Q: The target is large ribosomal subunit protein mL53 from Dictyosteliales: MSVNILATLQSLTFRFCTLGTNTKSLRSVIPLATNKRVVDNAPQCQVKYEFLQDPKEEPIIIVKYSDGQEQSIKTKNLHLDGIVDIIQSTKQAIRVEEIKKMHSPETTLQEILQPVTKKKDTGAKANKK

The starting antibody Fv, numbered sequentially along each chain: VH: DVQLKQSGPGLVQPSQSLSITCTVSGFSLSGYSVHWVRQSPGKGLEWLGVINPLGLELYNAAFISRLTISKDNSKSQVFFKMNSLQANDTGIYYCGRGVLGLSIEYWGQGTSVTVSS VL: DIQMTQTTSSLSASLGDRVTISCRASQDIDDLLNWYQQKPDGTVKLLIYYTSYLASGVPSRFSGSGSGTDYSLTISNLEQEDIATYFCQQTYNLPFTFGGGTKLEIK

Predicted starting complex, target first:
């Protein structure tokens, strides 16, 4: 029931109409993303709301992962369990790809240049393995 | 009721392939993850991999070179194929439905696999 | 790989006893710890997820606790049906490893 869904995410956006009747699954995720312990352990994650005007518009959770990848999850026909599983398994896939890149000597120049813009005051932390 | 029914037990020759079909009922594969776990006397329980609701596959790195998990949502079937079996792959293989935090709530009955020498 | 250690492989107890089974992770797993029960006939069921949450249909005499690297499962008021092997599992990082199991027997 209570998993740290925000961990490693850049943002989690709930996009729905407050008057929509098809928002039950999306709304069931909100308590997991607003729990004080979860929020305190993921201070870098922005939790956002985009309120739609048309009740017929499909409710969507938009996840921005640690590598900048965005995923739009249509929640209408999903359960809480499935939504959480999609997010948590995608985090694991991203971590696997990050590990592969740390062990590759062919790291691209573009990838090296991009990390500089994120190193403003982090100090000399080195990636492992 | 949620059920996962696995194909029957298998006797496999060394270096051959193992195929198990997990047929699910009571839930949609488009809404839940399905995991694979095996149990052997020497190694206990080992997590092998998972396929998520959207078809993303994650594997135990020790098995990734010879294991493929796939599914057909319309047939309510998850497929497990492992190549190049050896004697130490003998054990009971389970499929199971994932729940919050990738826990495995419902387990199949298990498929007993013997790799004869 | 994160190693999960259950130092007690076998445990005997009497009906009505309170039993605690320990599980230790080789690193902090952020409470992402499950407990499973495997009956002698081989059937497996989830008891506890995320350290302390009871799975559906699990009696309240089962409870879980812990943090960081140290976790435990407690069975209060032991019953005959609790004869089983108990496994912990972490889901913090791939592969999602299990402990070696603790077999519980009634004296």
């Amino acid at each position: 029931m209570s998993v740290n869904i925000l961990a490693t995410l850049q943002s989690l956006t709930f996009r729905f109409c407050t008057l929509g009747t098809n928002t039950k699954s999306l709304r069931s995720v909100i308590p997991l993303a607003t729990n004080k312990r979860v929020v305190d352990n993921a201070p870098q994650c922005q939790v956002k709301y985009e309120f739609l005007q048309d009740p017929k518009e499909e409710p969507i959770i938009i996840v921005k992962y640690s590598d900048g990848q965005e995923q739009s999850i249509k929640t209408k026909n999903l359960h809480l369990d499935g939504i959480v599983d999609i997010i948590q398994s995608t985090k694991q896939a991203i971590r696997v790809e990050e590990i592969k890149k740390m062990h590759s000597p062919e790291t691209t120049l573009q990838e090296i240049l991009q990390p500089v813009t994120k190193k403003k005051d982090t100090g000399a932390k080195a990636n492992k393995k | 009721d949620v059920q996962l029914k696995q194909s029957g037990p298998g006797l496999v020759q060394p270096s051959q392939s193992l195929s198990i079909t997990c047929t699910v009922s009571g839930f949609s594969l488009s809404g839940y993850s399905v995991h694979w776990v095996r149990q052997s006397p020497g190694k206990g329980l080992e997590w092998l991999g998972v396929i998520n609701p959207l078809g993303l596959e994650l594997y135990n790195a020790a098995f990734i070179s010879r294991l493929t998990i796939s599914k057909d949502n319309s047939k309510s079937q998850v497929f497990f194929k492992m190549n190049s079996l050896q004697a130490n792959d003998t054990g009971i293989y389970y499929c199971g439905r994932g729940v919050l935090g990738l826990s495995i709530e419902y387990w199949g009955q298990g498929t007993s696999v013997t790799v004869s020498s | 790989d994160i190693q999960m250690t259950q130092t007690t492989s076998s445990l005997s107890a009497s009906l009505g006893d309170r039993v605690t089974i320990s599980c230790r992770a080789s690193q902090d797993i952020d409470d992402l710890l499950n407990w499973y029960q495997q009956k002698p006939d081989g059937t497996v069921k989830l008891l506890i997820y995320y350290t302390s949450y009871l799975a559906s249909g699990v009696p309240s005499r089962f409870s879980g606790s812990g943090s960081g690297t140290d976790y435990s499962l407690t069975i209060s008021n032991l019953e005959q049906e609790d004869i089983a092997t108990y496994f912990c599992q972490q889901t913090y990082n791939l592969p999602f490893t299990f402990g070696g199991g603790t077999k519980l027997e009634i004296k």

All structures and binding effects here are computed predictions, not measurements.

What does heavy Gly31Ser + Leu58Asn + Leu102Ser do?

A: Gly31 in CDR-H1 grazes target Leu78 and Gly82. Leu58 in CDR-H2 rests on target Ser89, Gln92 and Ala93, and Leu102 in CDR-H3 on target Asp85, Gln88 and Ser89. Predicted affinity falls sharply, and no reliable pose emerges. Smaller polar residues probably cover this helix less well than the leucines.

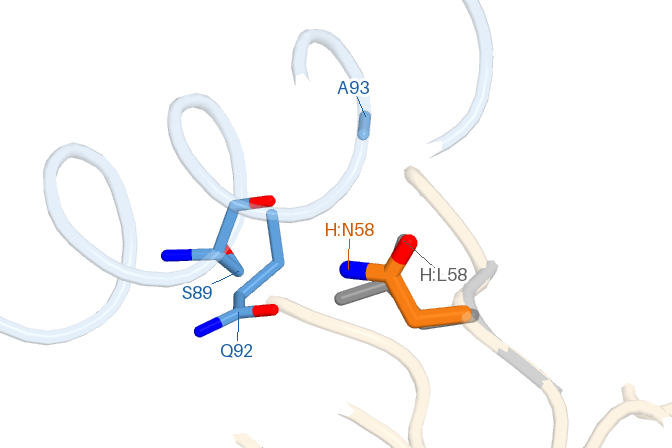
Heavy Leu58Asn overlaid on the baseline pose by target Ser89, Gln92 and Ala93, with the old side chain gray, the new orange and target residues blue. In every panel, a dashed line is a polar contact in that particular model; the text goes by what most predictions agree on, which may be fewer bonds.

Q: And heavy Gly31Tyr + Asn52His with light Tyr50Lys?

A: Heavy Asn52 in CDR-H2 hydrogen-bonds to target Ser89. Light Tyr50 in CDR-L2 touches target Ser2 and Val3 and hydrogen-bonds to Arg37. The step is a large predicted loss, with placement uncertain. Lysine near that arginine could be repelled, though either new ring might also crowd the interface.

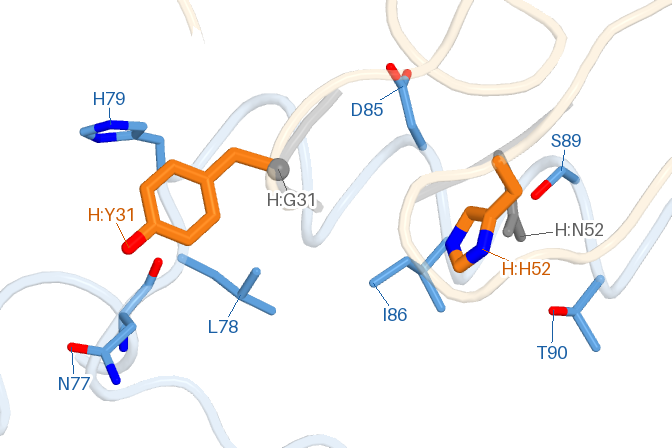
Heavy Gly31Tyr + Asn52His overlaid on the baseline pose near target His79 and Ser89.

Q: What about heavy Leu56Glu + Leu102Thr?

A: Leu56 in CDR-H2 lies against target Ser89 and Ala93, on the helix Leu102 also covers. This scores far below the baseline, without a dependable pose. Again, trading two leucines for polar residues may sacrifice nonpolar packing.

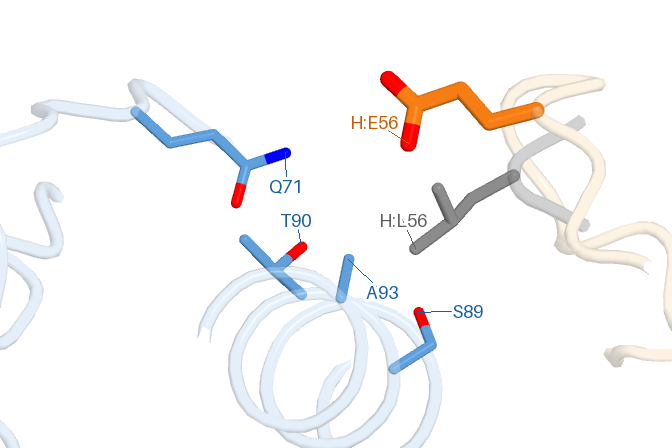
Heavy Leu56Glu near target Ser89 and Ala93.

Q: How does heavy Tyr32Trp with light Asp30Pro fare?

A: Heavy Tyr32 in CDR-H1 meets target His79 and Asp81; light Asp30 in CDR-L1 has no lasting contact. The pair comes out behind in the prediction. The antibody shifts, tryptophan keeps only His79, and heavy Val99 picks up Asp81. The larger ring may fit poorly, or proline may alter its loop.

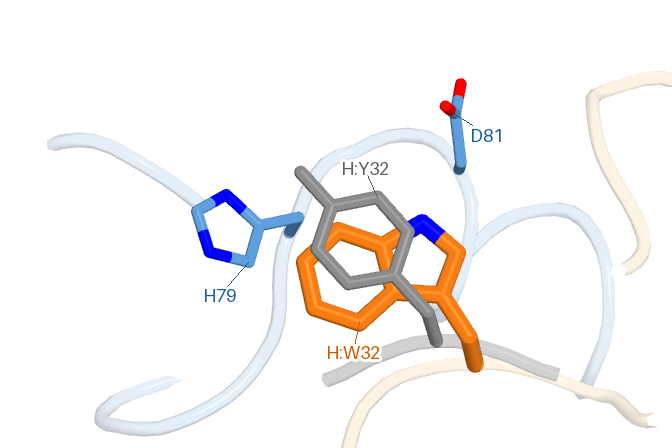
Heavy Tyr32Trp beside target His79 and Asp81.

Q: What of heavy Leu100Ile with light Asp30Arg + Tyr50Trp?

A: Heavy Leu100 in CDR-H3 nestles among target Met1, Leu80, Asp81 and Val84, while light Tyr50 shares the target's N-terminus. A large predicted loss follows, and the pose is unresolved. Both replacements there stay hydrophobic, so shape may matter, though the added arginine could contribute.

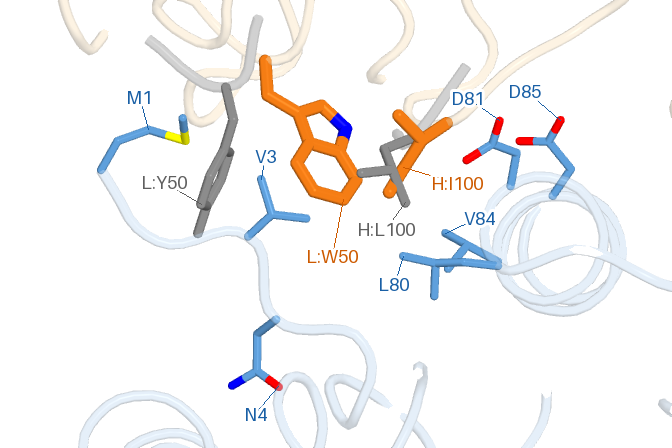
Heavy Leu100Ile and light Tyr50Trp around target Met1, Val3 and Val84.

Q: Suppose heavy Asn52Phe joins light Tyr50Arg + Tyr53Phe?

A: Light Tyr53 in CDR-L2 leans on target Ser2; the other two hydrogen-bond to target Ser89 and Arg37. Predicted affinity drops steeply, leaving no trustworthy pose. Phenylalanine cannot make asparagine's bond, and arginine may repel Arg37.

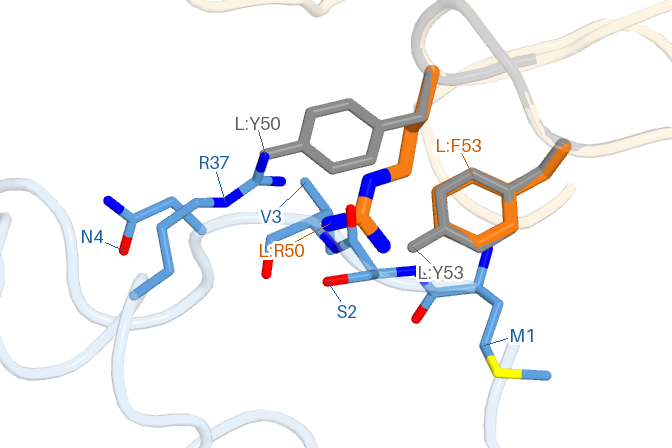
Light Tyr50Arg + Tyr53Phe overlaid on the baseline pose near target Ser2 and Arg37.

Q: And heavy Gly31Gln with light Leu94Pro?

A: Heavy Gly31 makes only glancing contact, and light Leu94 in CDR-L3 touches target Gln92. This scores below the baseline. Glutamine reaches target Leu78 and His79 and gains hydrogen bonds to the Asn77 and Gly82 backbones, while proline retains Gln92. However, the pose moves and heavy Leu58 loses target Ser89, which may outweigh those additions.

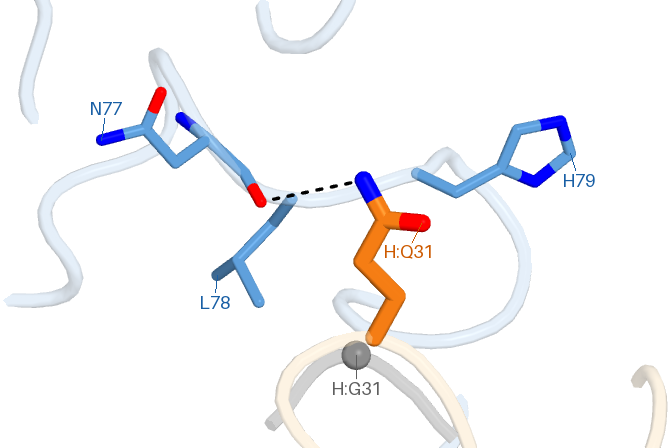
Heavy Gly31Gln beside target Asn77, Leu78 and His79.

Q: What happens with heavy Ser33Gly + Leu54Ile + Leu58Phe?

A: Ser33 in CDR-H1 hydrogen-bonds to target Asp85, Leu54 in CDR-H2 contacts target Ile86, and Leu58 sits further along that helix. The variant comes out far behind in the prediction, with no convincing placement. Losing serine's hydroxyl and reshaping two hydrophobic contacts are both plausible causes.

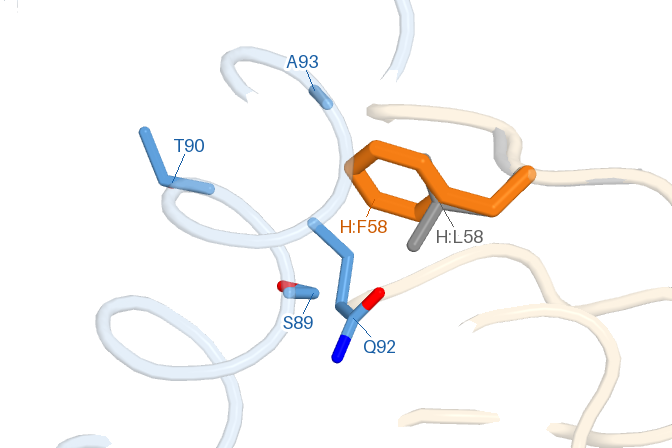
Heavy Leu58Phe overlaid on the baseline pose near target Ser89, Gln92 and Ala93.

Q: And heavy Gly31Tyr + Val99Asn with light Asn93Lys?

A: Beyond heavy Gly31's light contact, heavy Val99 in CDR-H3 brushes target Asp81 and Asp85, and light Asn93 in CDR-L3 hydrogen-bonds to target Arg95. The predicted loss is large and the pose uncertain. Tyrosine may be too bulky here, or lysine unwelcome beside Arg95.

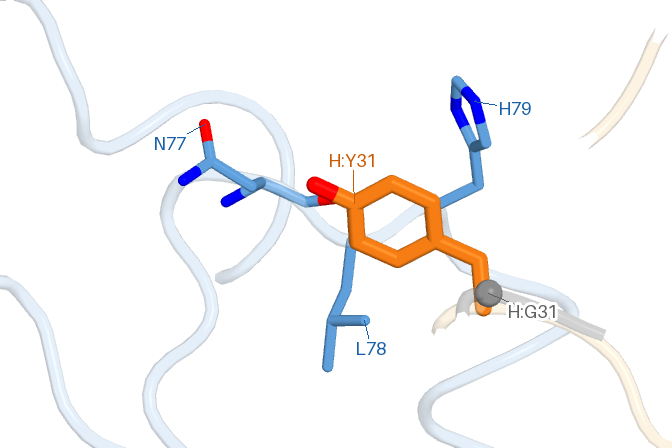
Heavy Gly31Tyr overlaid on the baseline pose near target Asn77, Leu78 and His79.

Q: How about heavy Leu102Phe with light Asp31Tyr?

A: Heavy Leu102 covers target Asp85, Gln88 and Ser89; light Asp31 in CDR-L1 forms a salt bridge with target Arg37. Predicted affinity rises, making this the baseline. Phenylalanine spans target Gln88, Ser89 and Gln92, and tyrosine settles on target Met1. The two rings' packing seemingly outweighs losing the salt bridge and some packing by heavy Tyr32, Ser33 and Leu100.

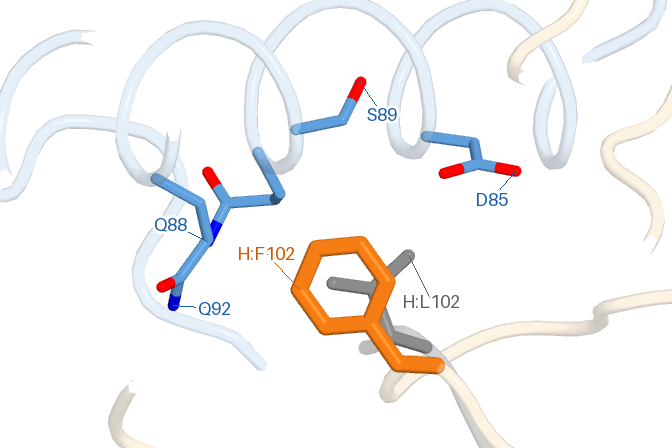
Heavy Leu102Phe near target Asp85, Gln88, Ser89 and Gln92.

Q: What does heavy Val99Lys with light Tyr53Asn + Tyr92Leu do?

A: Heavy Val99 skims target Asp81. Light Tyr53 now touches target Met1 and Ser2 and hydrogen-bonds to Met1's backbone. Light Tyr92 in CDR-L3 bonds to target Gln92 through its own backbone. This is a predicted gain, and all three carry forward. Both hydrogen bonds survive without the rings. Lysine might complement Asp81's charge, but it hardly makes contact, so the gain has no clear explanation.

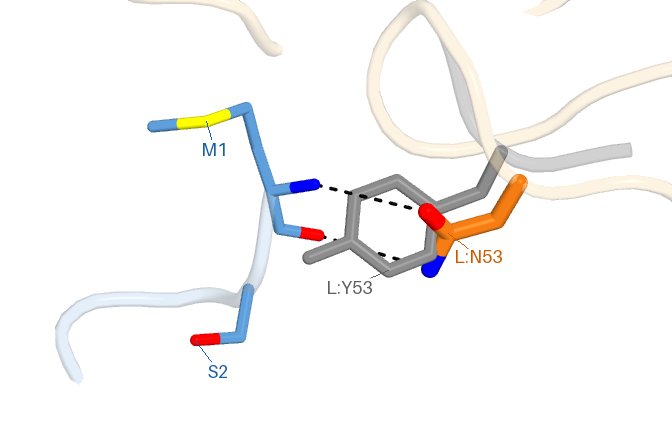
Light Tyr53Asn beside target Met1 and Ser2.

Q: And heavy Pro53Asn with light Tyr50Leu + Leu92Met?

A: Heavy Pro53 in CDR-H2 sits against target Gly82 and Ile86, light Tyr50 now covers target Met1 through Val3, and light Leu92 holds the backbone bond. This scores far below the baseline, with no settled pose. Proline's rigidity or tyrosine's broad face may be missed.

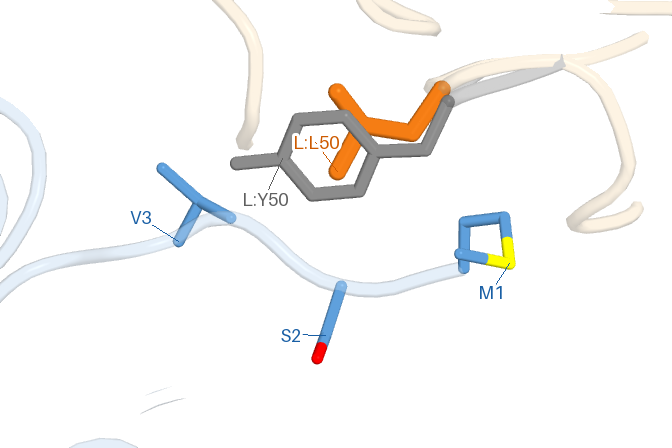
Light Tyr50Leu overlaid on the baseline pose by target Met1, Ser2 and Val3.

Q: What about heavy Gly31Gln + Glu57Lys with light Asn93Ile?

A: Heavy Gly31 remains marginal, heavy Glu57 in CDR-H2 grazes target Lys125 and Ala126, and light Asn93 bonds to and rests on target Arg95. The prediction is about level, so the baseline stays. In a shifted pose, glutamine hydrogen-bonds to target His79 and Asn77's backbone, and light Tyr50 to target Ser2's backbone. Lysine has no steady partner and isoleucine keeps only packing, so the changes may cancel.

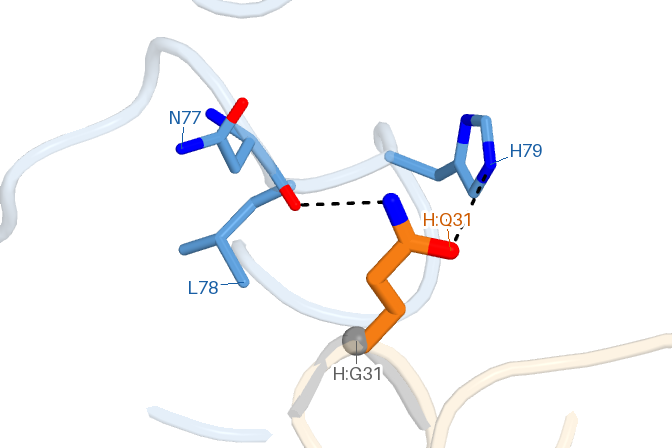
Heavy Gly31Gln near target Asn77, Leu78 and His79.

Q: And heavy Gly31Gln with light Asn93Arg?

A: The same glancing glycine and Arg95-bound asparagine are replaced. Predicted affinity holds roughly steady, and neither is kept. Glutamine repeats its bonds, perhaps offset by arginine's like charge near target Arg95 and heavy Asn52 losing its bond to target Ser89.

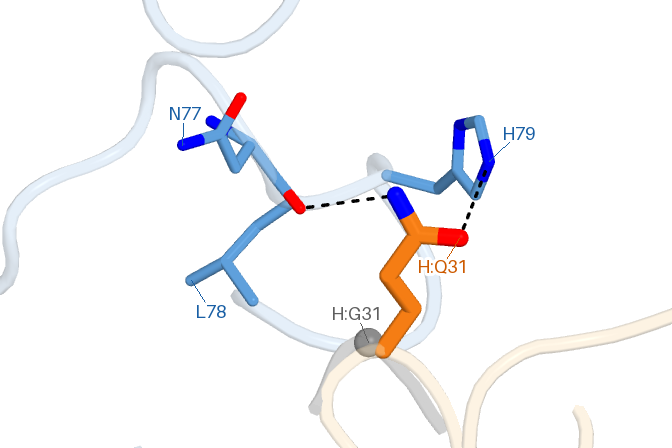
Heavy Gly31Gln alongside target Asn77, Leu78 and His79.

Q: How does heavy Leu54His + Leu56Pro with light Leu92Ile compare?

A: The heavy leucines cover target Ile86, Ser89 and Ala93, and light Leu92 bonds to target Gln92. It comes out behind in the prediction. Histidine keeps Ile86 and isoleucine the backbone bond, but proline loses Ala93. Poorer helix coverage may outweigh new hydrogen bonds from heavy Gly31 and Tyr32 to target His79.

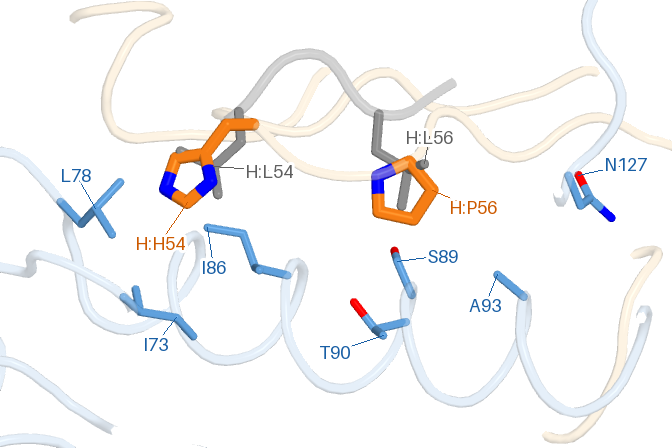
Heavy Leu54His + Leu56Pro near target Ile86, Ser89 and Ala93.

Q: What of light Tyr31Phe + Leu92His?

A: Tyr31 lies on target Met1, and Leu92's backbone bonds to target Gln92. The pair scores about even with the baseline and is not retained. Phenylalanine keeps Met1, suggesting the hydroxyl is dispensable. Histidine's backbone bonds to target Gln92 and Arg95, and heavy Tyr59 and Ile64 reach target Lys129, without evident benefit.

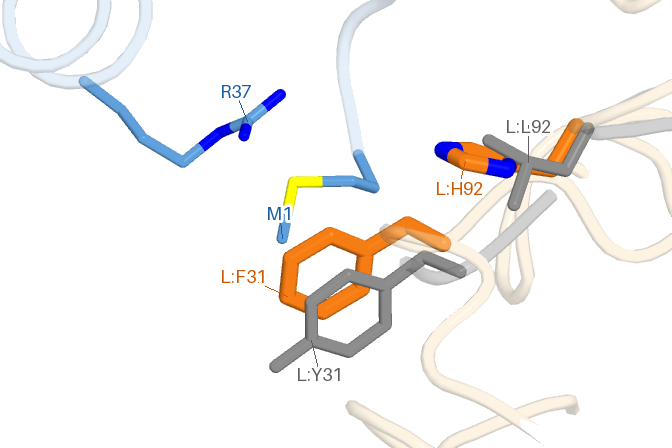
Light Tyr31Phe + Leu92His with target Met1 and Arg37.

Q: And heavy Tyr59Val with light Leu94Arg + Phe96Tyr?

A: Heavy Tyr59 in CDR-H2 brushes target Ala126; light Leu94 and Phe96 in CDR-L3 both press on target Gln92. Predicted affinity falls a long way. Arginine hydrogen-bonds to Gln92, but valine and tyrosine lack steady contacts. The pose shifts, heavy Phe102 loses target Ser89 and Gln92, and light Leu92 loses its bond. Added polarity probably disrupts the packing around Gln92.

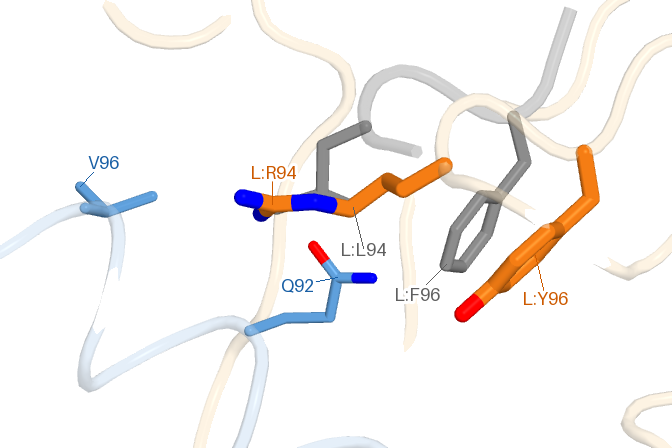
Light Leu94Arg + Phe96Tyr near target Gln92 and Val96.

Q: Which design is best overall?

A: The one carrying heavy Val99Lys + Leu102Phe and light Asp31Tyr + Tyr53Asn + Tyr92Leu. It comes out far ahead of the start in the prediction, with a confidently modelled interface: VH: DVQLKQSGPGLVQPSQSLSITCTVSGFSLSGYSVHWVRQSPGKGLEWLGVINPLGLELYNAAFISRLTISKDNSKSQVFFKMNSLQANDTGIYYCGRGKLGFSIEYWGQGTSVTVSS VL: DIQMTQTTSSLSASLGDRVTISCRASQDIDYLLNWYQQKPDGTVKLLIYYTSNLASGVPSRFSGSGSGTDYSLTISNLEQEDIATYFCQQTLNLPFTFGGGTKLEIK

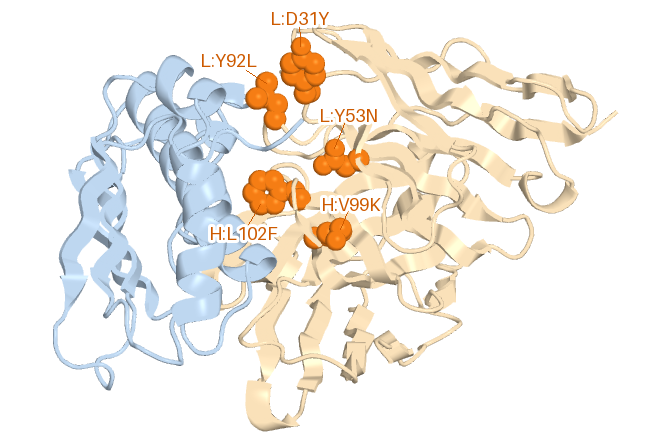
The final complex, target pale blue and antibody pale orange, with side chains that differ from the start as orange spheres.

Q: What does this target want from a binder?

A: No replacement is tested alone, so individual roles are inferred. The predictions favor nonpolar coverage of the target helix from Asp81 to Ala93: heavy Pro53, leucines at heavy 54, 56, 58 and 100, and heavy Phe102, with light Leu94 and Phe96 against target Gln92. Heavy Ser33 and Asn52 supply compact hydrogen-bonding partners for target Asp85 and Ser89, as light Asn93 does for target Arg95.

At the target's N-terminus, they favor an aromatic ring at light 31 and tyrosine at light 50, while asparagine suffices at light 53. Light 92 bonds through its backbone and allows some variety.

They disfavor small polar residues at heavy 102, tyrosine at heavy 31, rings at heavy 52, and combinations that replace light Tyr50 or disturb the packing around target Gln92. Extra hydrogen bonds at the edge bring no predicted gain when contacts along the helix are lost.